# Side-chain swaps in a minibinder against Prochlorococcus BioC

Target, the biotin synthesis protein BioC from Prochlorococcus: MMKMDSKKWNEKIKNNFNDAAYRYLEHSYIQKFFAKKVVQLIKELNPQKKGEWIDLGSGPGILADEIEKNFSSQKVARIDFSKKMLLENKLSSKKILWDLNNDLPPEINNCSLLTSNFCIHWLNKPEKIIKNWFSKLKSGGFLIISYPTKNCFPEWKDTCRKIDIEYSGLNFLCSKELLKDFKSTEIHYSEKFNYLENFEDVYKLFRSIKNIGAQSTNCKHKTVKELKKIQKFWPKNYNNTVNLSWQIEIQIIKKL

Starting binder, 88 residues: DAIDRALDAVRAEKEKDGSNNNRGFSAVKREARGRTYVLVTAITYYTEDDKGVELVLLDADARVLATAPASSENYMGEFKAFGEEQLR

Co-folded model of the target and the binder:
């Protein structure tokens, strides 16, 4: 549960993206990995060339650029909340500055492909928003989403619970709740990806979390004593290193 | 569920070597002949640019039925071919 109202929370999210734009490119290995993976899936889907192809929450264009590289006849429109991020996109690309917490503009319709890579977990009501996106698809069109799930960071959550310290990471999505209003026949593809990241210690781990903006700003900063206690109780590998576990899902939703 | 069991089983097997490499485990559920299977891609990252990839087929109870090595560059296509051959 957020401690601030949705408007203040959305402004903090915007500020985090703006402050981290250059670091986003340096620390986006997972997003680049999933951009390539999504393109491979698009090749298998072979979406209709007629109709709009749109990347939602495009950021600096990681996925949209990868799509255009592999589909030379296609132009991918880029929609993002951040003007700074959109300016990082190719000058010739179609760019739309839009708050994705709102329904897409009504003139957007007849889409053959909608993609959103590591975006929807930032939205207030992602389950409602992706239904609106789906409504913009033409028959045979695809919506592809990738996102971290609520099963991320079990080591962090379990350690905090054990030592009675507040978990200060982001809370991610429940796939069951996210997809509840789609028919099973509309869910074309599902993939689950568990990624284990190894760190020398918790201090290096939390530095990484801060660099990618995965720490909640709603929570109180931890003291040195609290950080030392987290390090002490965090599960250790045999070589005394620590792990951080991510869970990412890809869903492809097809309009029949 | 079968996907989580398969991911846990493959992770546990890969962690037996005691290394501290970063690892990725991707899983897709498949239905064939009235049975549920899980195809897992297990990735070990040795460096930023060097990785090992293994493909694993499991049943719904996380029993390993088949494995195959895969190239670091083409493993997604090899994954599709592996799944089609094993589950045809």
């Amino acid at each position: 549960m957020m401690k601030m109202d949705s408007k203040k929370w959305n402004e903090k999210i915007k500020n985090n993206f703006n402050d981290a734009a250059y670091r986003y490119l340096e620390h986006s290995y997972i997003q680049k990995f999933f951009a390539k993976k999504v393109v491979q899936l698009i090749k298998e889907l072979n979406p209709q060339k007629k109709g709009e192809w749109i990347d939602l929450g495009s950021g600096p264009g990681i996925l949209a650029d990868e799509i255009e590289k592999n589909f030379s006849s296609q132009k991918v429109a880029r929609i993002d909340f951040s003007k700074k991020m959109l300016l990082e996109n190719k000058l010739s690309s179609k760019k739309i500055l839009w708050d994705l917490n709102n329904d897409l503009p009504p003139e957007i319709n007849n889409c053959s492909l909608l993609t959103s890579n590591f975006c929807i977990h930032w939205l207030n009501k992602p389950e409602k928003i992706i239904k609106n996106w789906f409504s913009k698809l033409k028959s045979g069109g695809f919506l592809i989403i990738s996102y971290p799930t609520k099963n991320c960071f079990p080591e962090w959550k379990d350690t905090c619970r054990k030592i009675d310290i507040e978990y200060s990471g982001l809370n991610f999505l429940c796939s069951k709740e996210l997809l509840k209003d789609f028919k099973s026949t509309e869910i074309h593809y599902s993939e689950k990806f568990n990624y284990l990241e190894n760190f020398e210690d918790v201090y290096k781990l939390f530095r990484s979390i801060k660099n990618i903006g995965a720490q909640s700003t709603n929570c109180k900063h931890k003291t040195v004593k609290e950080l030392k206690k987290i390090q002490k109780f965090w599960p250790k590998n045999y070589n005394n290193t620590v792990n951080l576990s991510w869970q990412i899902e890809i869903q492809i939703i097809k309009k029949l | 569920d079968a996907i989580d069991r398969a991911l846990d089983a493959v992770r546990a097997e890969k962690e037996k070597d005691g290394s501290n490499n970063n690892r990725g485990f991707s899983a897709v559920k498949r239905e064939a002949r009235g049975r549920t299977y899980v195809l897992v891609t297990a990735i070990t990252y040795y460096t930023e640019d060097d990785k090992g990839v293994e493909l694993v087929l499991l049943d719904a109870d996380a029993r390993v039925l088949a494995t195959a090595p895969a190239s670091s560059e083409n493993y997604m296509g090899e994954f599709k071919a592996f799944g089609e051959e094993q589950l045809r």

The site centres on a target strand running from Y189 to N198. The binder's first strand lies alongside it, with R23, F25 and A27 making backbone hydrogen bonds to target L196, N194 and K192. The binder's first helix covers target K192 and L196, while its second strand and second helix meet a helical patch formed by target Y29, F33, K37 and Q40.

All structures and binding effects here are computed, not measured. Each step makes one or more swaps in the incumbent, the best design so far.

## 1. N22P

Binder N22, in the loop before the first strand, rests against target Y195 and E197 and hydrogen-bonds to Y195 and the N198 backbone. Next to the incumbent, the N22P variant is predicted to bind far worse. No reliable complex emerges. Proline lacks the side-chain amide and restricts the backbone, and either could undo this loop's fit.

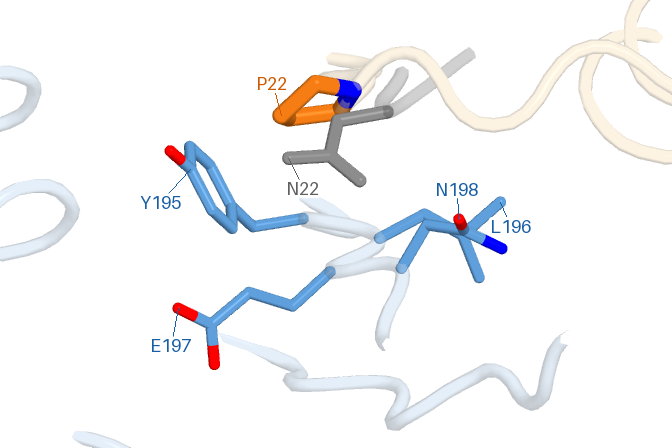
N22P beside target Y195, L196, E197 and N198, with the old side chain in gray, the new one in orange and target residues in blue. Each close-up shows one of several predicted models, with close polar atoms joined by dashes; only those that persist from model to model count as bonds in the text.

## 2. N20H

Binder N20, in the same loop, only grazes target N198, N239 and T241. Predicted binding of the N20H variant is judged about equivalent, and the incumbent stays. Histidine settles against target N239, so there seems to be room for a ring but little reward for it.

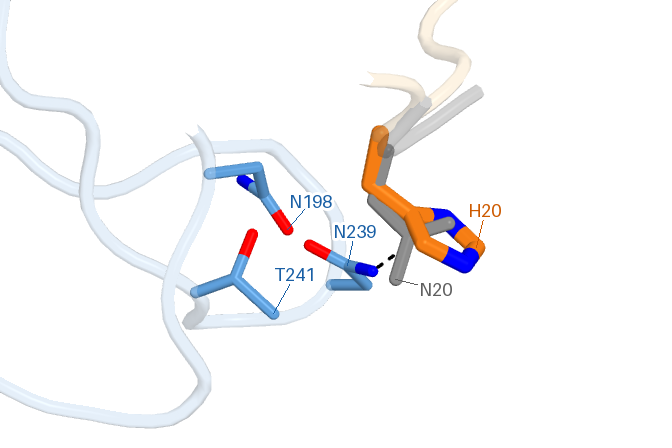
N20H with target N198, N239 and T241.

## 3. S26Y

Binder S26, on the first strand, hydrogen-bonds to target E191 and lies against F193. In the S26Y variant, the modelled interaction is greatly weakened. The binder's placement becomes uncertain. Tyrosine is probably too large for this space and cannot put its hydroxyl where serine does.

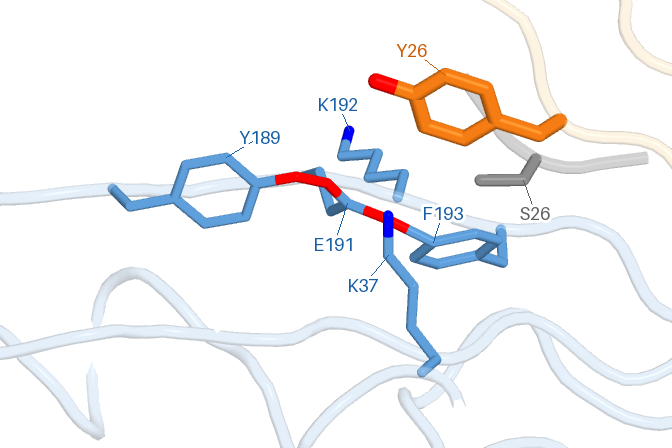
S26Y with target K37, Y189, E191, K192 and F193.

## 4. N22Q+Y45N

This step lengthens binder N22, the partner of target Y195, E197 and N198, and shrinks second-strand Y45, which leans on target Y29 and Y195. The predicted consequence for complex formation is a large loss. There is no dependable structure to inspect. A displaced amide or the missing aromatic ring could be responsible, and the pair does not separate them.

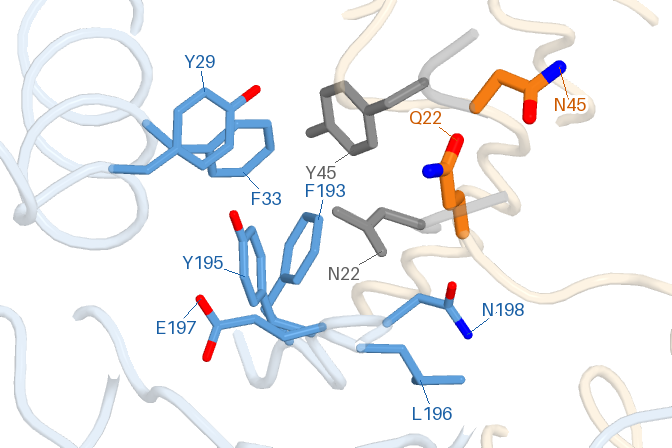
N22Q+Y45N with target Y29, F33, F193, Y195, L196, E197 and N198.

## 5. V64T

Binder V64 sits in a loop with no lasting hold on the target. The V64T variant is predicted to bind about as well as the incumbent and is not carried forward. Threonine makes no consistent contact either, as fits a similarly shaped residue away from the interface.

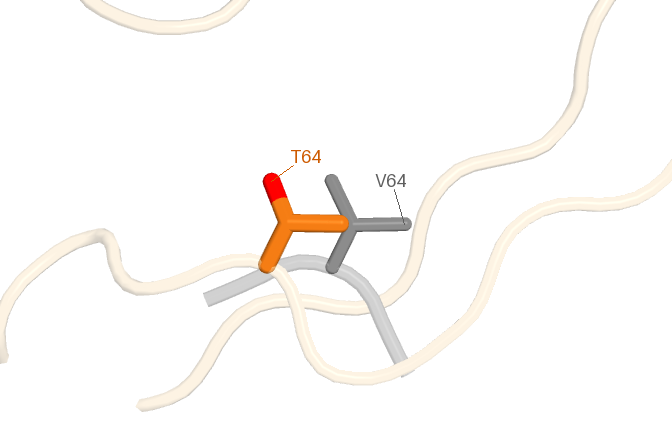
V64T, with no target residue near enough to be drawn.

## 6. F25W+S26Y

Both swaps enlarge the binder's first strand, where F25 pairs with the backbone of target N194 and S26 meets target E191 and F193. Computed binding is judged far worse. The variant finds no convincing position on the target. S26Y alone already does this, so the effect of tryptophan remains unknown.

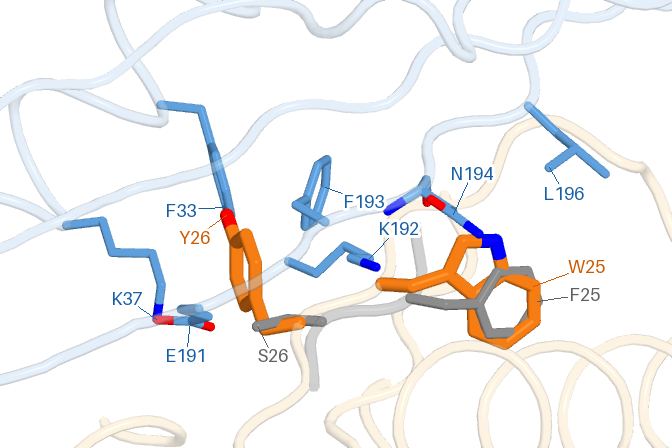
F25W+S26Y laid onto the earlier design's pose, with target F33, K37, E191, K192, F193, N194 and L196.

## 7. N22F+F25L

Phenylalanine replaces the binder amide that bonds to target Y195 and N198, and leucine replaces binder F25, opposite target N194. The predicted interaction is much weaker. The new contacts cannot be read with confidence. Losing the hydrogen bonds at position 22 is a plausible cause, though leucine may contribute.

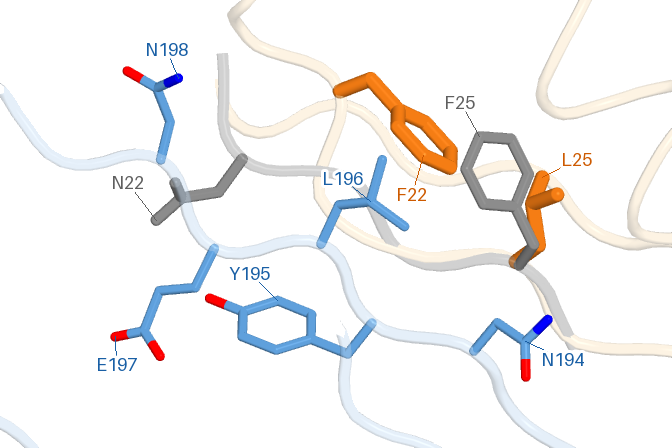
N22F+F25L laid onto the earlier design's pose, with target N194, Y195, L196, E197 and N198.

## 8. N22R

This swap puts a long, positive side chain where binder N22 meets target Y195, E197 and N198. Next to the incumbent, the variant is expected to bind far worse. No trustworthy arrangement is found. Arginine could in principle pair with target E197, but it probably overshoots the short hydrogen bonds that asparagine makes.

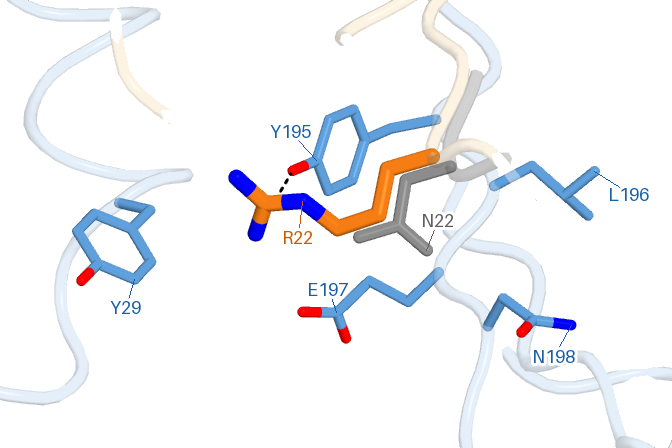
N22R with target Y29, Y195, L196, E197 and N198.

## 9. R11H+Y45W

Binder R11, on the first helix, touches target L196, and binder Y45 touches target Y29 and Y195. Together the swaps make little difference to predicted complex formation, and neither is kept. Histidine retains the L196 contact, while tryptophan holds both target tyrosines and adds F33. The patch appears to accept a larger aromatic, although the two swaps could be offsetting each other.

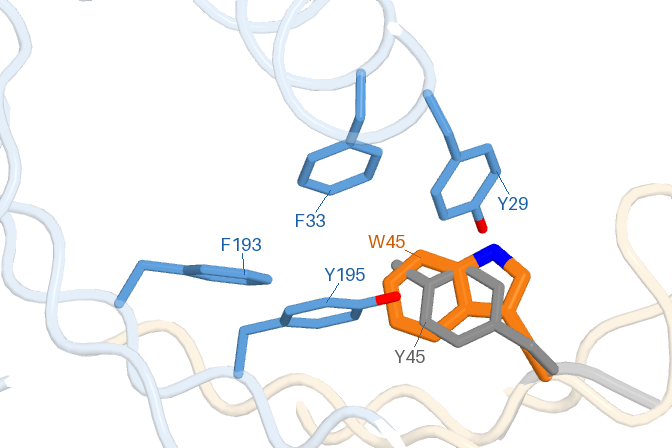
Y45W with target Y29, F33, F193 and Y195.

## 10. N22D

Aspartate keeps the shape of binder N22 but brings a negative charge to its site by target Y195, E197 and N198. Predicted binding is judged worse. The hydrogen bonds survive and binder L7 gains contact with target N194, but packing against target E197 disappears. Repulsion between the two acidic side chains is a likely reason.

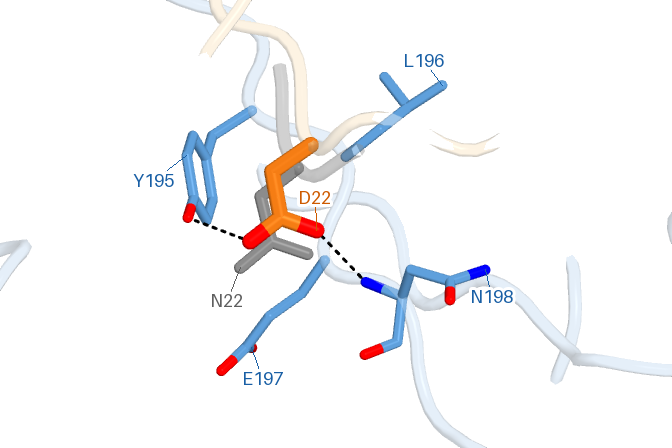
N22D with target Y195, L196, E197 and N198.

## 11. E15R

Binder E15, on the first helix, only brushes target L196 and N243. In the E15R variant, the modelled interaction is severely weakened. No well-defined complex remains, and the faint original contacts do not explain so large a loss.

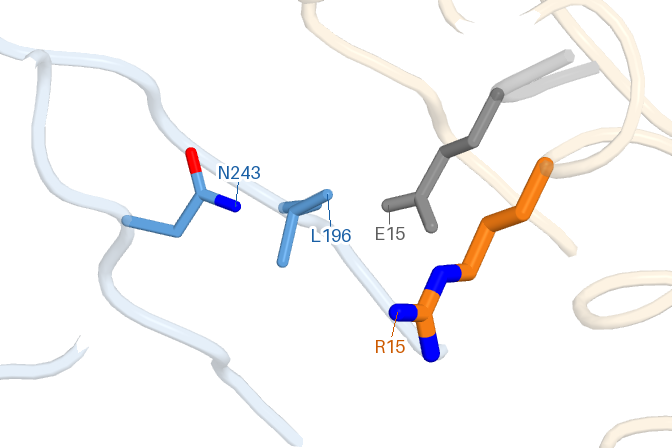
E15R with target L196 and N243.

## 12. F25I

Binder F25, whose backbone pairs with target N194, now changes alone. The F25I variant is predicted to bind far worse than the incumbent. Its position on the target is unresolved. Isoleucine suits strands and offers the same backbone bonds, so the ring itself probably matters, perhaps by supporting the packing around this strand.

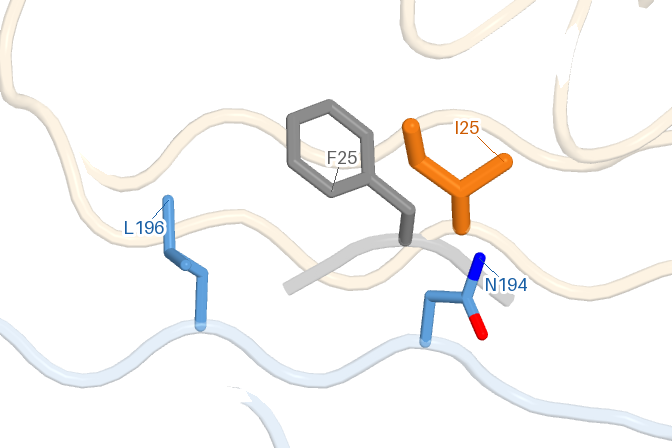
F25I with target N194 and L196.

## 13. I3V

Binder I3, early in the first helix, lies against target K192. For predicted complex formation, I3V is a gain, and the variant becomes the incumbent. Valine touches the same lysine. The shorter side chain may fit more easily, but the contacts do not show why it helps.

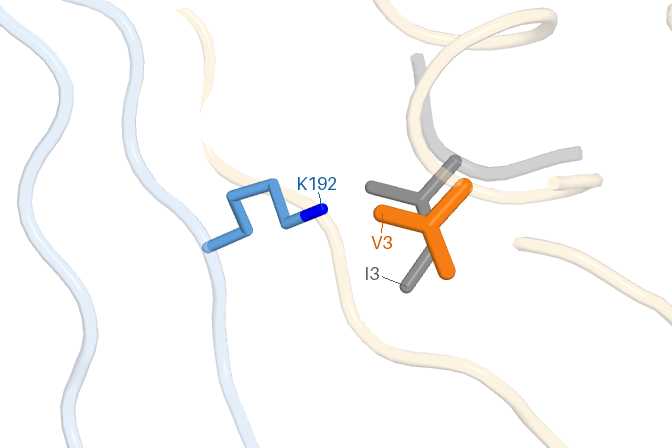
I3V with target K192.

## 14. G18A+G77E

Binder G18, in a loop, skims target Y238, and G77, in the binder's second helix, has no stable target contact. Computed binding is judged far better, and both swaps join I3V in the incumbent.

A18 now rests on target Y238, while E77 just reaches target Q40. Elsewhere, binder N22 gains packing with target Y29, binder E48 makes a backbone hydrogen bond to that tyrosine, and binder Y75 meets target F33. Binder M76 loses its contact with target Q40. Replacing glycines may stiffen the loop and helix and help seat the whole binder, but neither swap can be credited alone.

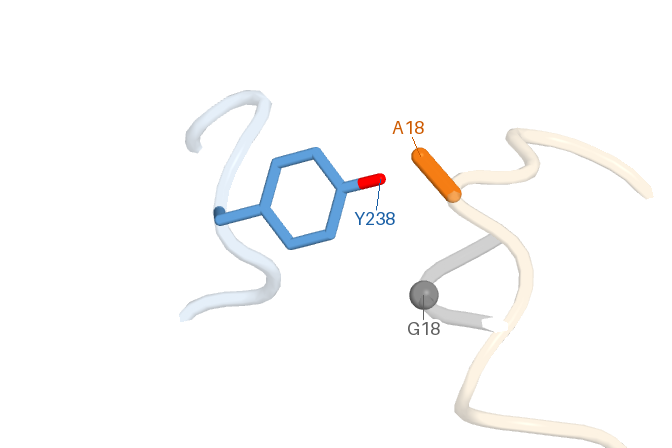
G18A with target Y238.

## 15. N20G

In the incumbent, binder N20 now hydrogen-bonds to target N239. In the N20G variant, the predicted interaction is weakened. Glycine makes a backbone hydrogen bond to target N198 instead, and binder K80 loses contact with target E44. Since histidine is tolerated in the earlier design, the loop may need a side chain here, to reach target N239 or to limit flexibility.

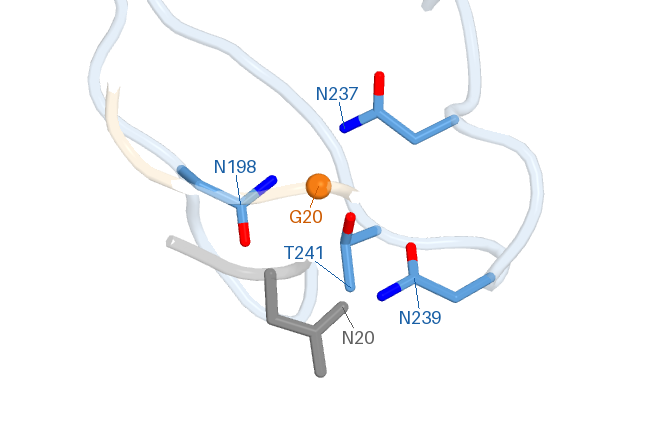
N20G with target N198, N237, N239 and T241.

## 16. N20G+N22D

Binder N20 bonds to target N239, while binder N22 touches target Y29, Y195 and E197 and bonds to Y195 and N198. Swapping both brings a large predicted loss, and the incumbent stands. G20 is only in glancing contact with target N198 and N239. D22 keeps the hydrogen bonds and the E197 contact but loses target Y29. Each swap is unfavorable alone, so their costs probably accumulate.

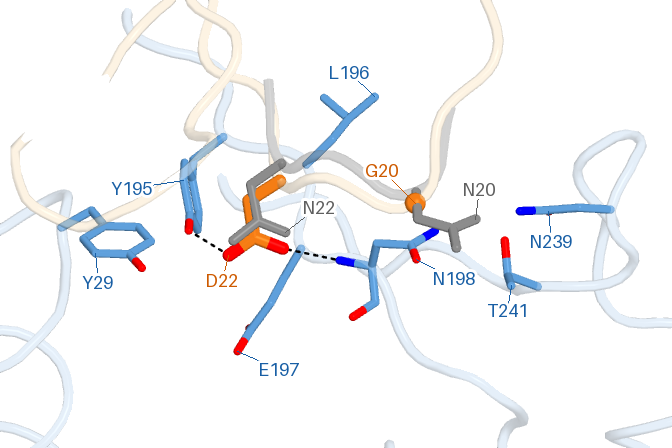
N20G+N22D with target Y29, Y195, L196, E197, N198, N239 and T241.

## The final design and what the target wants

The best design carries I3V+G18A+G77E: DAVDRALDAVRAEKEKDASNNNRGFSAVKREARGRTYVLVTAITYYTEDDKGVELVLLDADARVLATAPASSENYMEEFKAFGEEQLR

Its interface is modelled with confidence, and it is predicted to bind far better than the start.

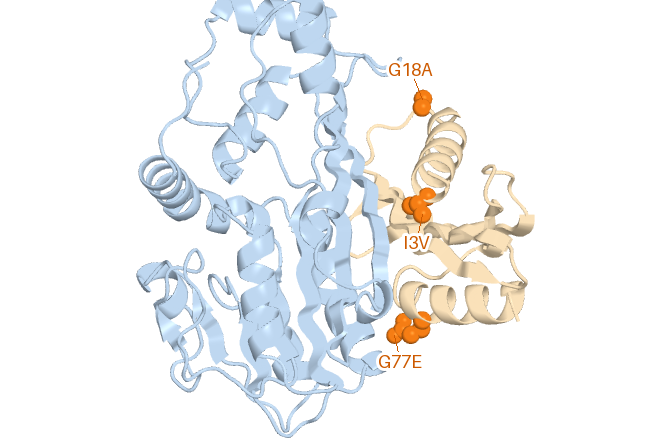
The whole final complex, with the target in pale blue, the binder in pale orange and the side chains changed by I3V+G18A+G77E as orange spheres.

The predictions favor a binder strand paired with target K192 to L196, with phenylalanine at binder position 25 and a small hydrogen-bonding serine at 26. Just before that strand they favor asparagine at 22, whose short, neutral amide suits target Y195 and the N198 backbone.

Around this core, they favor an aromatic at binder position 45 against target Y29 and Y195, and a polar side chain at 20 near target N239. Valine is preferred to isoleucine at binder position 3, beside target K192, which also forms salt bridges with binder D1 and D4. The largest predicted gain comes from alanine at 18 together with glutamate at 77.

On the binder, the predictions argue against proline or charge at 22, tyrosine at 26, isoleucine at 25, glycine at 20 and arginine at 15.